# Antibody Fv design against a Dyella CdiI domain protein

The target was a CdiI immunity protein domain-containing protein from Dyella, and the binder was an antibody Fv. All structures and binding outcomes here were computational predictions, not experimental measurements.

Target sequence: MGRLDQFFGGYFHQDWSEDDSSWQAVVWRYRADGMGAEAGLVAEEIVQLINRNPDDDSLAAKLNQLGCFYWPGAKDLYRAWLFEVADALR

Starting Fv: VH: QVQLVQSGAEVKKPGASVKVSCKASGYTFTKGQMHWVRQAPGQGLEWMGWIGRKTGKTNFAQIFQGRVTLTRDTSISTAYMDLNRLKSDDTAVYYCARSEKIQGVGGSTEKVVWGAGTTVTVSS VL: DIQMTQSPSSLSASVGDRVTITCQASQDIDNVLNWYQQQPGKAPKLLIYDATNLQTGVPSRFSGSGSGTDFTFTISSLQPEDIGTYYCQQLLVGATFGGGTKLEIK

Here is the predicted structure of the unmutated complex.
Amino acid sequence: MGRLDQFFGGYFHQDWSEDDSSWQAVVWRYRADGMGAEAGLVAEEIVQLINRNPDDDSLAAKLNQLGCFYWPGAKDLYRAWLFEVADALR
Amino acid sequence: QVQLVQSGAEVKKPGASVKVSCKASGYTFTKGQMHWVRQAPGQGLEWMGWIGRKTGKTNFAQIFQGRVTLTRDTSISTAYMDLNRLKSDDTAVYYCARSEKIQGVGGSTEKVVWGAGTTVTVSS
Amino acid sequence: DIQMTQSPSSLSASVGDRVTITCQASQDIDNVLNWYQQQPGKAPKLLIYDATNLQTGVPSRFSGSGSGTDFTFTISSLQPEDIGTYYCQQLLVGATFGGGTKLEIK
């Protein structure tokens, strides 16, 4: 199981909004749960994911495959969101 | 259009318990947190805790740990706040509230719904 | 729990004045902070979410700034209908409020 599967599938699972009120709170909890040592590596892999999926449909499909249930409101909003997540992980 | 309808006012004696209900109207319970907030006369807003509407998971402000119980009944779209060992300084208006983020990264619109409040008076 | 220190606790200003209210969090909360207005006998009304974003239908004279631990709420030109008590609320861990700022018009 890769880092992105653990991050998105584990923390942005189908019921993530029961645990946290925002995606920023999810990222904060990820780091607080002792995953801080991996946070920088996850951030790097997110940037690589963005670069490997220049089409918004393919990026959304890959996030779904990783088990991400966060919805930013439209497929073309995932890219900006992922950059913000990578920033918050650093 | 979602509304949160709270139970009526309560008068209690010190040492008693109170249970306040908060029913969501207009749809069935969705995922997310329901928050409980109180406000004593002339005082500020005080967060008490939240309950996950689907899972029933809870989190409490430290000062309420052990005195507050939060529950819900998904079949009737209702959340409950139970406060025990009441003291006179628990006299307050008790609110339920939910928020929901809608669209956009960093700029998403937030829909916040508050109940009208339930007055709880604790006096001898 | 995350503590929110809000100041001032009260203030009095004239119509047209610029009003500034501050909140300080006991730890870094990123931008996960809301500002509310509460008028007597009513439930709070959301004005600003995520520190800087104006809620739909809220006049542009209201604004928010800051991130991390220090946040500022501003009314650029006070109007008579802005009377009430203002609260910040962090939503990173739990949902704790500042102590409130009662705003009166002289």

The target site comprised an acidic stretch from Asp15 to Ser22, a helical face bearing Gln24, Ala25, Trp28 and Arg31 with Ala88 nearby, and a loop from Tyr70 to Ala74 beside Leu77. Binder residues carry HC (heavy chain) or LC (light chain); unprefixed residues are the target's. Numbering is sequential along each chain.

## The acidic stretch and the helical face

The first mutant combined HC Q33R, HC Q103E and LC D30Y. The original residues had only grazed Ser17 through Ser21, Pro72 and Gly73, and Gln24, respectively. The calculation favored this mutant, and it became the baseline.

LC Tyr30 lay against Gln24, Trp28 and Ala88 and hydrogen-bonded to the Ala88 backbone. HC Arg33 rested on Ser21, while HC Glu103 skimmed Tyr70 through Pro72. The Fv shifted, losing heavy-chain contacts with Gln14, Glu18 and Asp19. An aromatic ring plausibly suited the helical face, and a cation the acidic stretch, but no change was isolated.

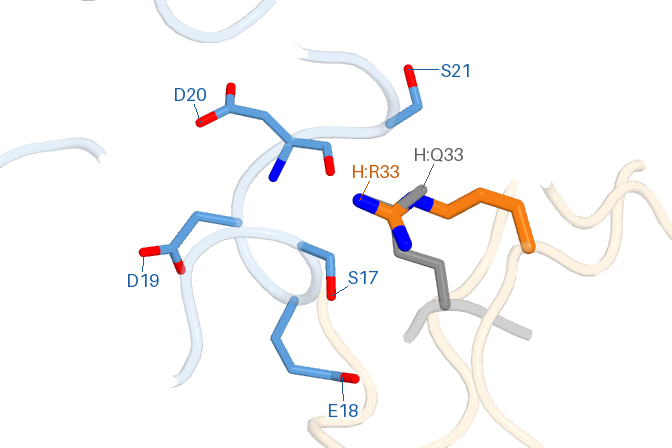
HC Q33R is shown with the old side chain gray, the new one orange and target Ser17 through Ser21 blue. Throughout, dashed lines are the polar contacts of just the one model drawn; some don't hold up in repeat predictions, and the text doesn't count them.

LC Y30R replaced the ring spanning Gln24, Trp28 and Ala88. By the model, the mutant was far less likely to bind. It had no reliable placement, perhaps because a flexible cation replaced the ring poorly and was repelled by Arg31.

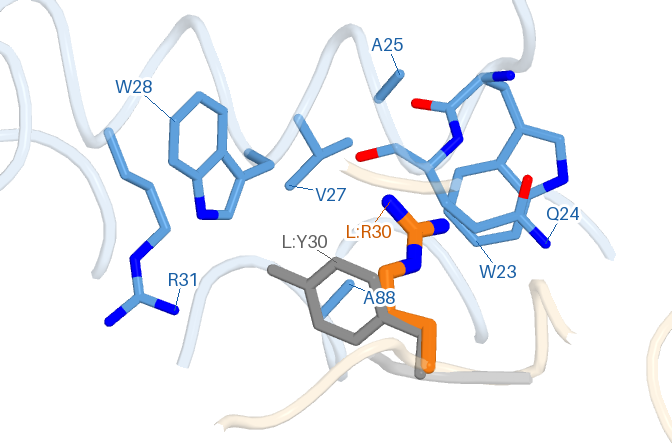
LC Y30R is overlaid on the baseline pose near target Gln24, Trp28, Arg31 and Ala88.

HC R33S and HC G104R changed the arginine on Ser21 and a glycine brushing Pro72 and Gly73. The pair was disfavored by the calculation. HC Ser33 made no consistent contact and HC Arg104 only grazed Gly73, suggesting that an arginine by the loop could not replace one by the acidic stretch.

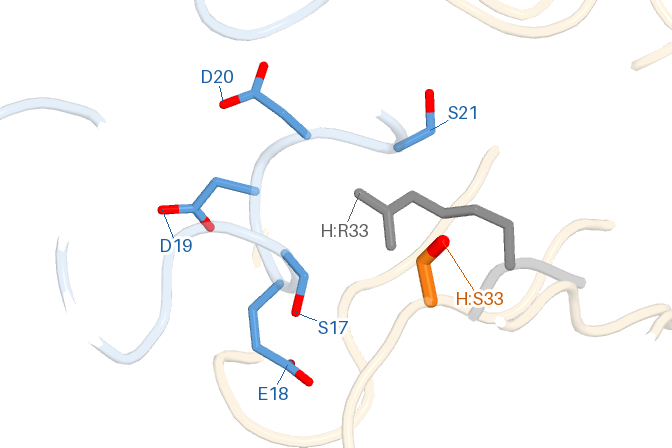
HC R33S is shown beside target Ser17 through Ser21.

HC T55L and LC Y30L put leucines in place of the threonine against Glu18 and the tyrosine against Gln24, Trp28 and Ala88. The calculation strongly disfavored the result and found no dependable pose. Losing the tyrosine's ring and hydroxyl was a plausible cause, though the two effects could not be separated.

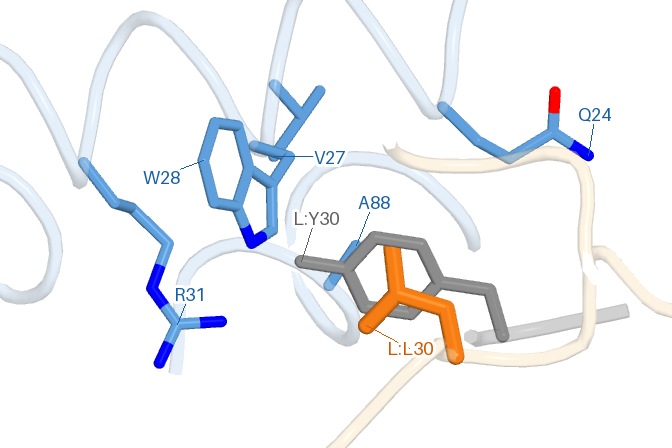
LC Y30L is shown with target Gln24, Val27, Trp28, Arg31 and Ala88.

LC V93E changed a valine resting on Trp28. Binding became less likely, by the model. The glutamate still met Trp28, and HC Gly32, HC Arg53 and HC Lys54 gained backbone hydrogen bonds to Glu18. The cost may have come from putting a carboxylate against an indole on an already acidic target.

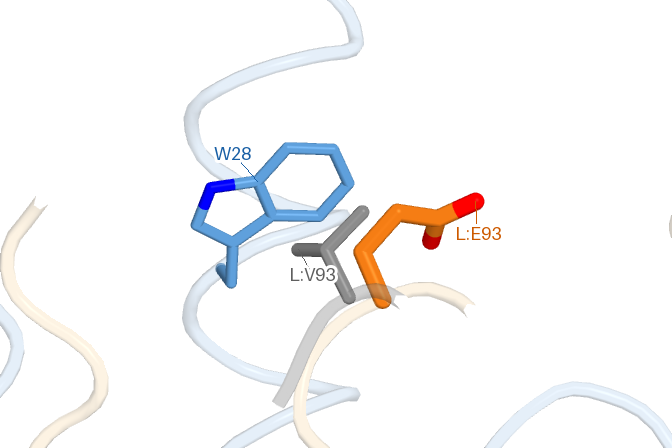
LC V93E is shown next to target Trp28.

HC R33K exchanged the arginine on Ser21 for another cation. The model rated this mutant about as likely to bind, so the baseline kept arginine. HC Lys33 hydrogen-bonded to the Ser17 backbone, and the HC Thr55 backbone bonded to Glu18. Either long, positive side chain apparently served here.

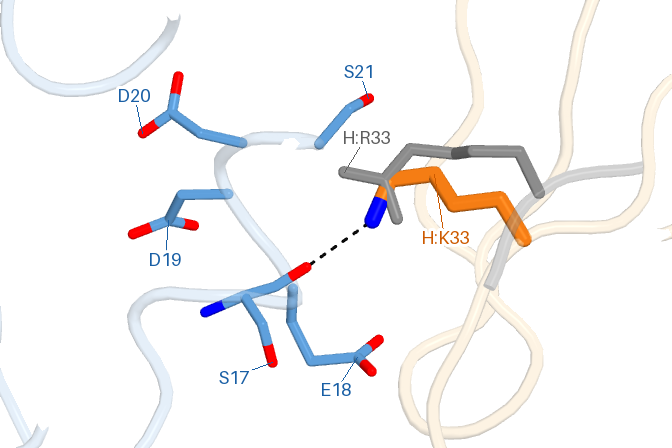
HC R33K is shown alongside target Ser17 through Ser21.

## The Pro72 loop and the Trp28 patch

HC E103N, HC G104K and HC G107Y altered CDR-H3 residues that lightly touched Tyr70 through Pro72, Pro72 and Gly73, and Pro72 and Leu77, respectively. The calculation disfavored the combination. HC Asn103 brushed Trp16 and the loop, HC Lys104 grazed Pro72, and HC Tyr107 found no steady partner. These faint contacts did not explain the decline.

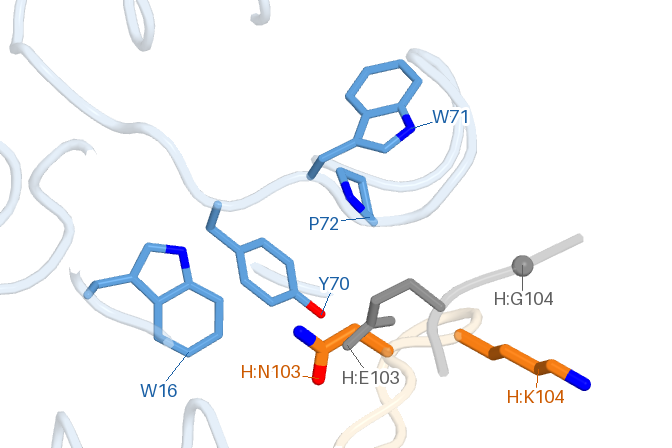
HC E103N and HC G104K are shown near target Trp16 and Tyr70 through Pro72, with the old binder overlaid on the new pose.

LC Y30I put a branched aliphatic residue where tyrosine met Gln24, Trp28 and Ala88. This mutant was less likely to bind, by the model. The pose moved, and LC Ile30 reached only Gln24. Hydrophobicity alone seemed insufficient without tyrosine's reach and hydrogen bond.

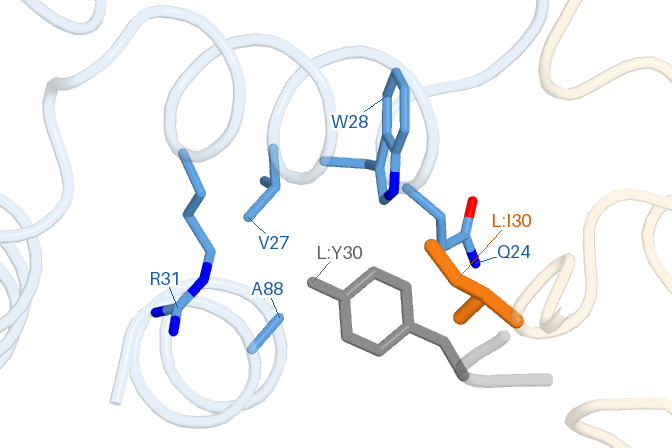
LC Y30I is shown with target Gln24, Val27, Trp28, Arg31 and Ala88.

HC K54R, HC G104Q and LC V93F came together. The lysine had formed a salt bridge with Asp15 and leaned on Glu18, the glycine had skimmed Pro72 and Gly73, and the valine had touched Trp28. The calculation disfavored the mutant. HC Arg54 kept the bridge, LC Phe93 stayed on Trp28, HC Gln104 grazed Gly73, and the heavy chain added contacts with Asp15 and Glu18. The contacts offered no clear reason for the loss.

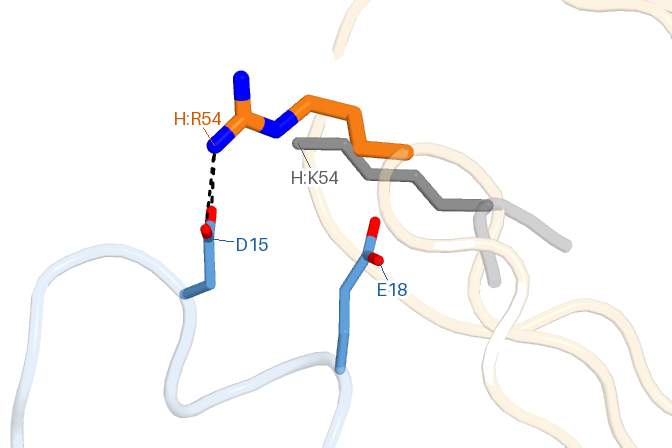
HC K54R is shown with target Asp15 and Glu18.

HC R33Q, HC K101L and LC L92Q replaced the arginine on Ser21, a lysine just reaching Ser21, and a leucine covering Gln24, Ala25 and Trp28. By the model, binding was much less likely, and no trustworthy pose emerged. Removing positive charge near the acidic stretch and making a hydrophobic contact polar could both have contributed.

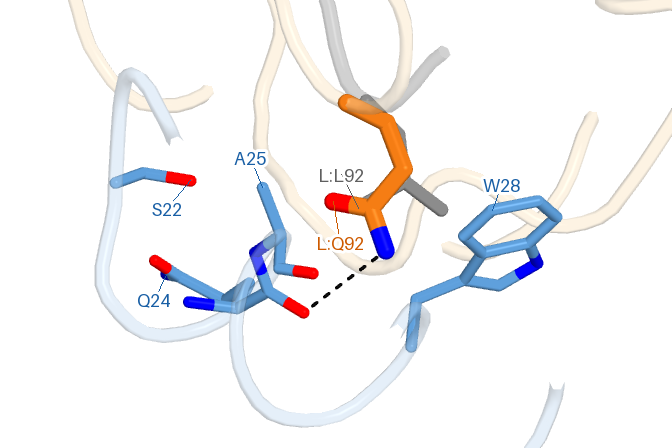
LC L92Q is shown with target Ser22, Gln24, Ala25 and Trp28.

HC T109S and LC Q55E changed residues without steady target contacts, while LC Y30D restored the starting aspartate in place of the tyrosine on Gln24, Trp28 and Ala88. The set was heavily disfavored by the calculation, which could not place the Fv with confidence. Tyrosine loss and added negative charge were both plausible causes.

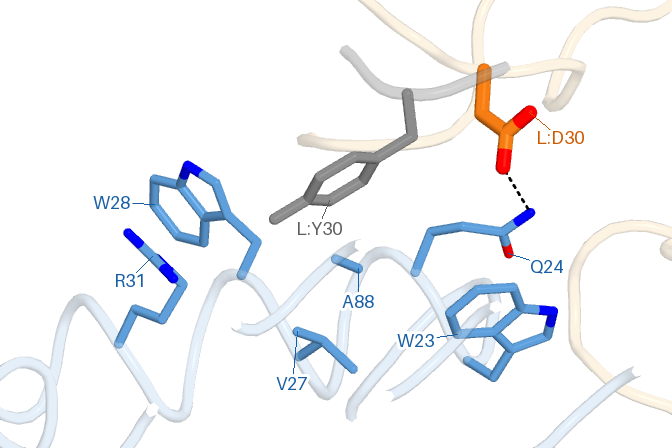
LC Y30D is shown near target Gln24, Trp28, Arg31 and Ala88.

Another mutant joined HC R33Q and LC Y30D, reverting the residues on Ser21 and the helical face, with HC R53M, whose arginine had no stable partner. It was less likely to bind, by the model. HC Gln33 still met Ser21 and HC Met53 brushed Glu18, but LC Asp30 retained only Gln24. Lost packing and a more negative Fv probably mattered. Since a pose survived here, these reversions alone seemed insufficient to explain the two preceding, larger drops.

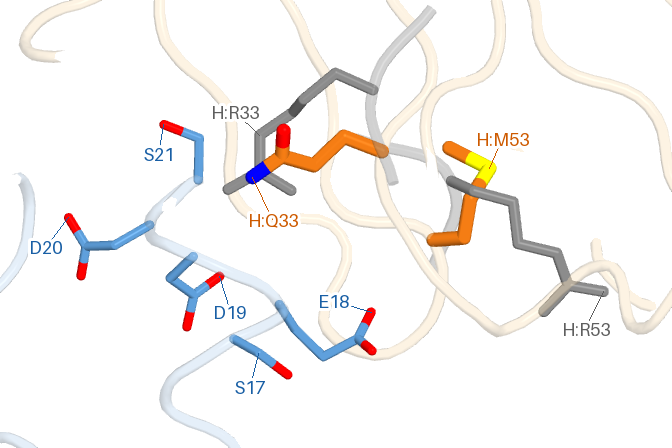
HC R33Q and HC R53M are shown beside target Ser17 through Ser21.

## Around Glu18, Gln24 and Gly73

HC G52S and HC V105P changed two residues that lacked consistent target contact. The pair was favored by the calculation and entered the baseline. HC Ser52 lightly touched Glu18, and HC Pro105 skimmed Gly73, Ala74 and Leu77. Both changes restrict backbone freedom and may have steadied their loops, but neither was tested alone.

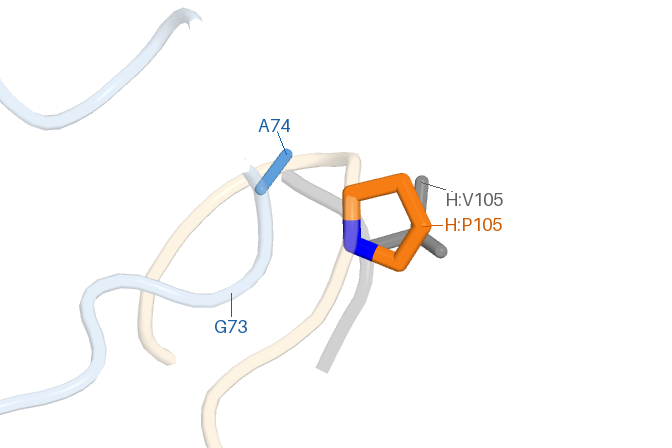
HC V105P is shown near target Gly73 and Ala74.

HC S52A and LC L92P replaced that serine by Glu18 and the leucine on Gln24, Ala25 and Trp28. The model judged binding far less likely and gave no reliable pose. Proline may have distorted CDR-L3 while removing the leucine's packing, although losing the serine hydroxyl could also have mattered.

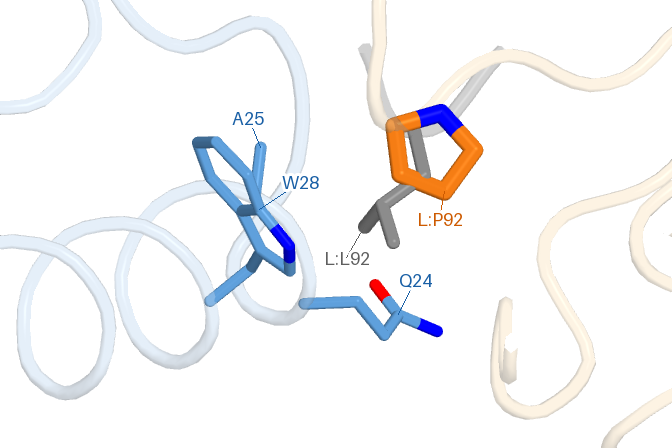
LC L92P is overlaid on the baseline pose by target Gln24, Ala25 and Trp28.

HC R33K was combined with LC N31Y and LC V32L. The arginine now lay against Asp20 and Ser21, the asparagine hydrogen-bonded to Gln24, and the valine rested on Gln24. The calculation strongly disfavored this mutant. HC Lys33 bonded to the Ser17 backbone, LC Tyr31 bonded to Gln24, and LC Leu32 met Ser22 and Gln24, but LC Tyr30 lost its bond to Ala88. As lysine had been tolerated earlier, the larger light-chain residues were the likelier cause, perhaps by displacing LC Tyr30.

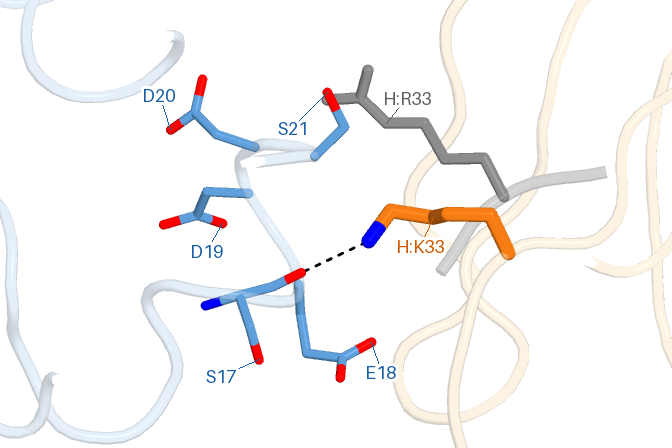
HC R33K is shown with target Ser17 through Ser21.

HC T55I changed only the threonine lying against Glu18. The mutant was more likely to bind, by the model, and became the baseline. HC Ile55 contacted both Asp15 and Glu18, and its backbone hydrogen-bonded to Glu18, as did that of HC Lys54. HC Ser52 and HC Lys57 also closed against Glu18. Isoleucine kept threonine's beta branch while adding nonpolar surface, which seemingly seated CDR-H2 more snugly around the glutamate.

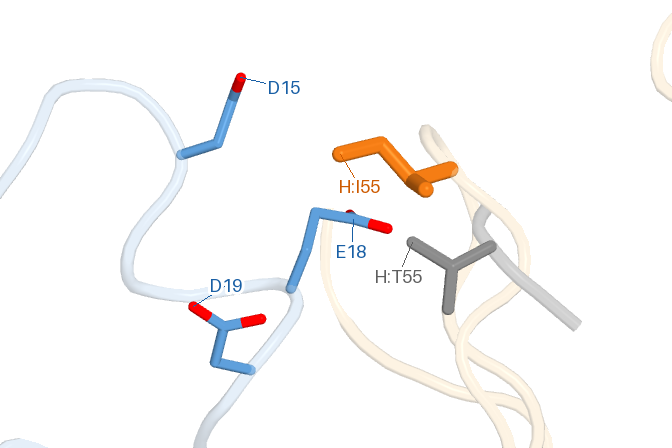
HC T55I is shown with target Asp15, Glu18 and Asp19.

HC R33A and HC I55N replaced the arginine, now on Ser21 and bonded to the Ser17 backbone, and the isoleucine on Asp15 and Glu18. The calculation disfavored them. HC Ala33 had no steady contact, HC Asn55 only grazed Glu18 and Asp19, and HC Ser52 and HC Lys57 lost their packing against Glu18. Each change probably loosened the hold on the acidic stretch.

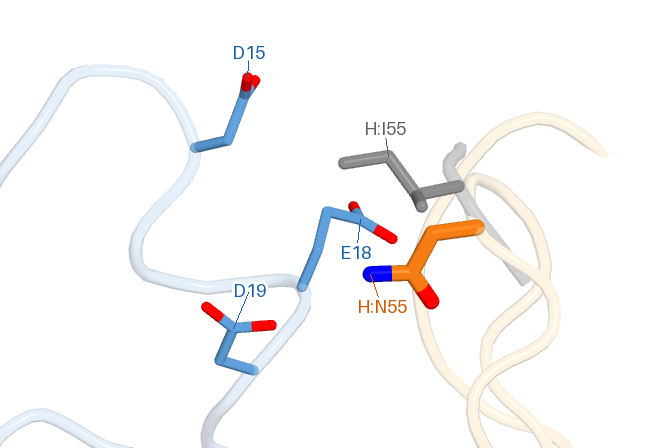
HC I55N is shown beside target Asp15, Glu18 and Asp19.

HC R53M, HC G104L and HC P105S altered an arginine brushing Glu18 and two residues that between them skimmed Pro72 through Ala74 and Leu77. By the model, this mutant was less likely to bind. HC Leu104 and HC Ser105 kept their light contacts, but HC Met53 had no steady partner, and its CDR-H2 neighbors lost contacts with Glu18 and Asp15. Reduced positive charge or an altered CDR-H3 shape may have been responsible.

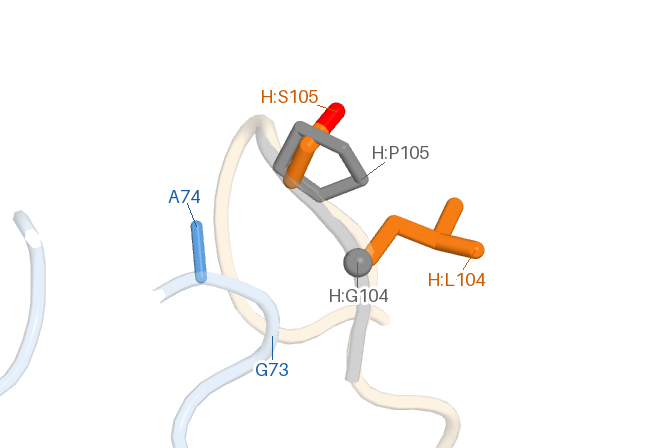
HC G104L and HC P105S are shown near target Gly73 and Ala74.

## The whole interface

The best design carried HC Q33R, HC G52S, HC T55I, HC Q103E, HC V105P and LC D30Y. By the model, it was far more likely to bind than the starting Fv, and its interface was confidently predicted.

Final Fv: VH: QVQLVQSGAEVKKPGASVKVSCKASGYTFTKGRMHWVRQAPGQGLEWMGWISRKIGKTNFAQIFQGRVTLTRDTSISTAYMDLNRLKSDDTAVYYCARSEKIEGPGGSTEKVVWGAGTTVTVSS VL: DIQMTQSPSSLSASVGDRVTITCQASQDIYNVLNWYQQQPGKAPKLLIYDATNLQTGVPSRFSGSGSGTDFTFTISSLQPEDIGTYYCQQLLVGATFGGGTKLEIK

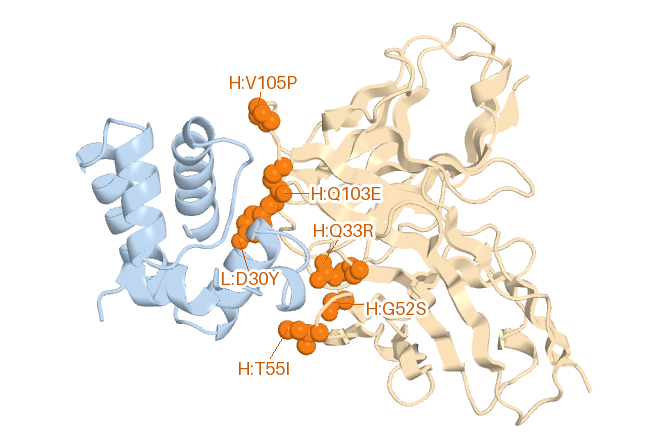
The final complex is shown with the target pale blue, the binder pale orange and the changed side chains as orange spheres.

On the helical face, the predictions favored an aromatic residue able to hydrogen-bond: LC Tyr30 lay on Gln24 and Ala88 and bonded to Arg31 and the Ala88 backbone. Nonpolar LC Leu92 and LC Val93 covered Trp28, compact LC Asn31 and LC Val32 met Gln24, and the LC Leu91 backbone bonded to Ser21.

Along the acidic stretch, they favored a long cation at HC position 33, with HC Lys54 and HC Lys57 forming salt bridges to Asp15 and Asp19. Glu18 was held by small, polar HC Ser52, branched, nonpolar HC Ile55 and the CDR-H2 backbone. The target loop made lighter contact, chiefly Pro72 against HC Glu103.

The predictions argued against replacing LC Tyr30 or placing an acid at LC position 93. On evidence from combined changes only, they also disfavored shortening HC Arg33 to a neutral residue, replacing LC Leu92, enlarging LC Asn31 and LC Val32, and giving HC Gly104 a large side chain.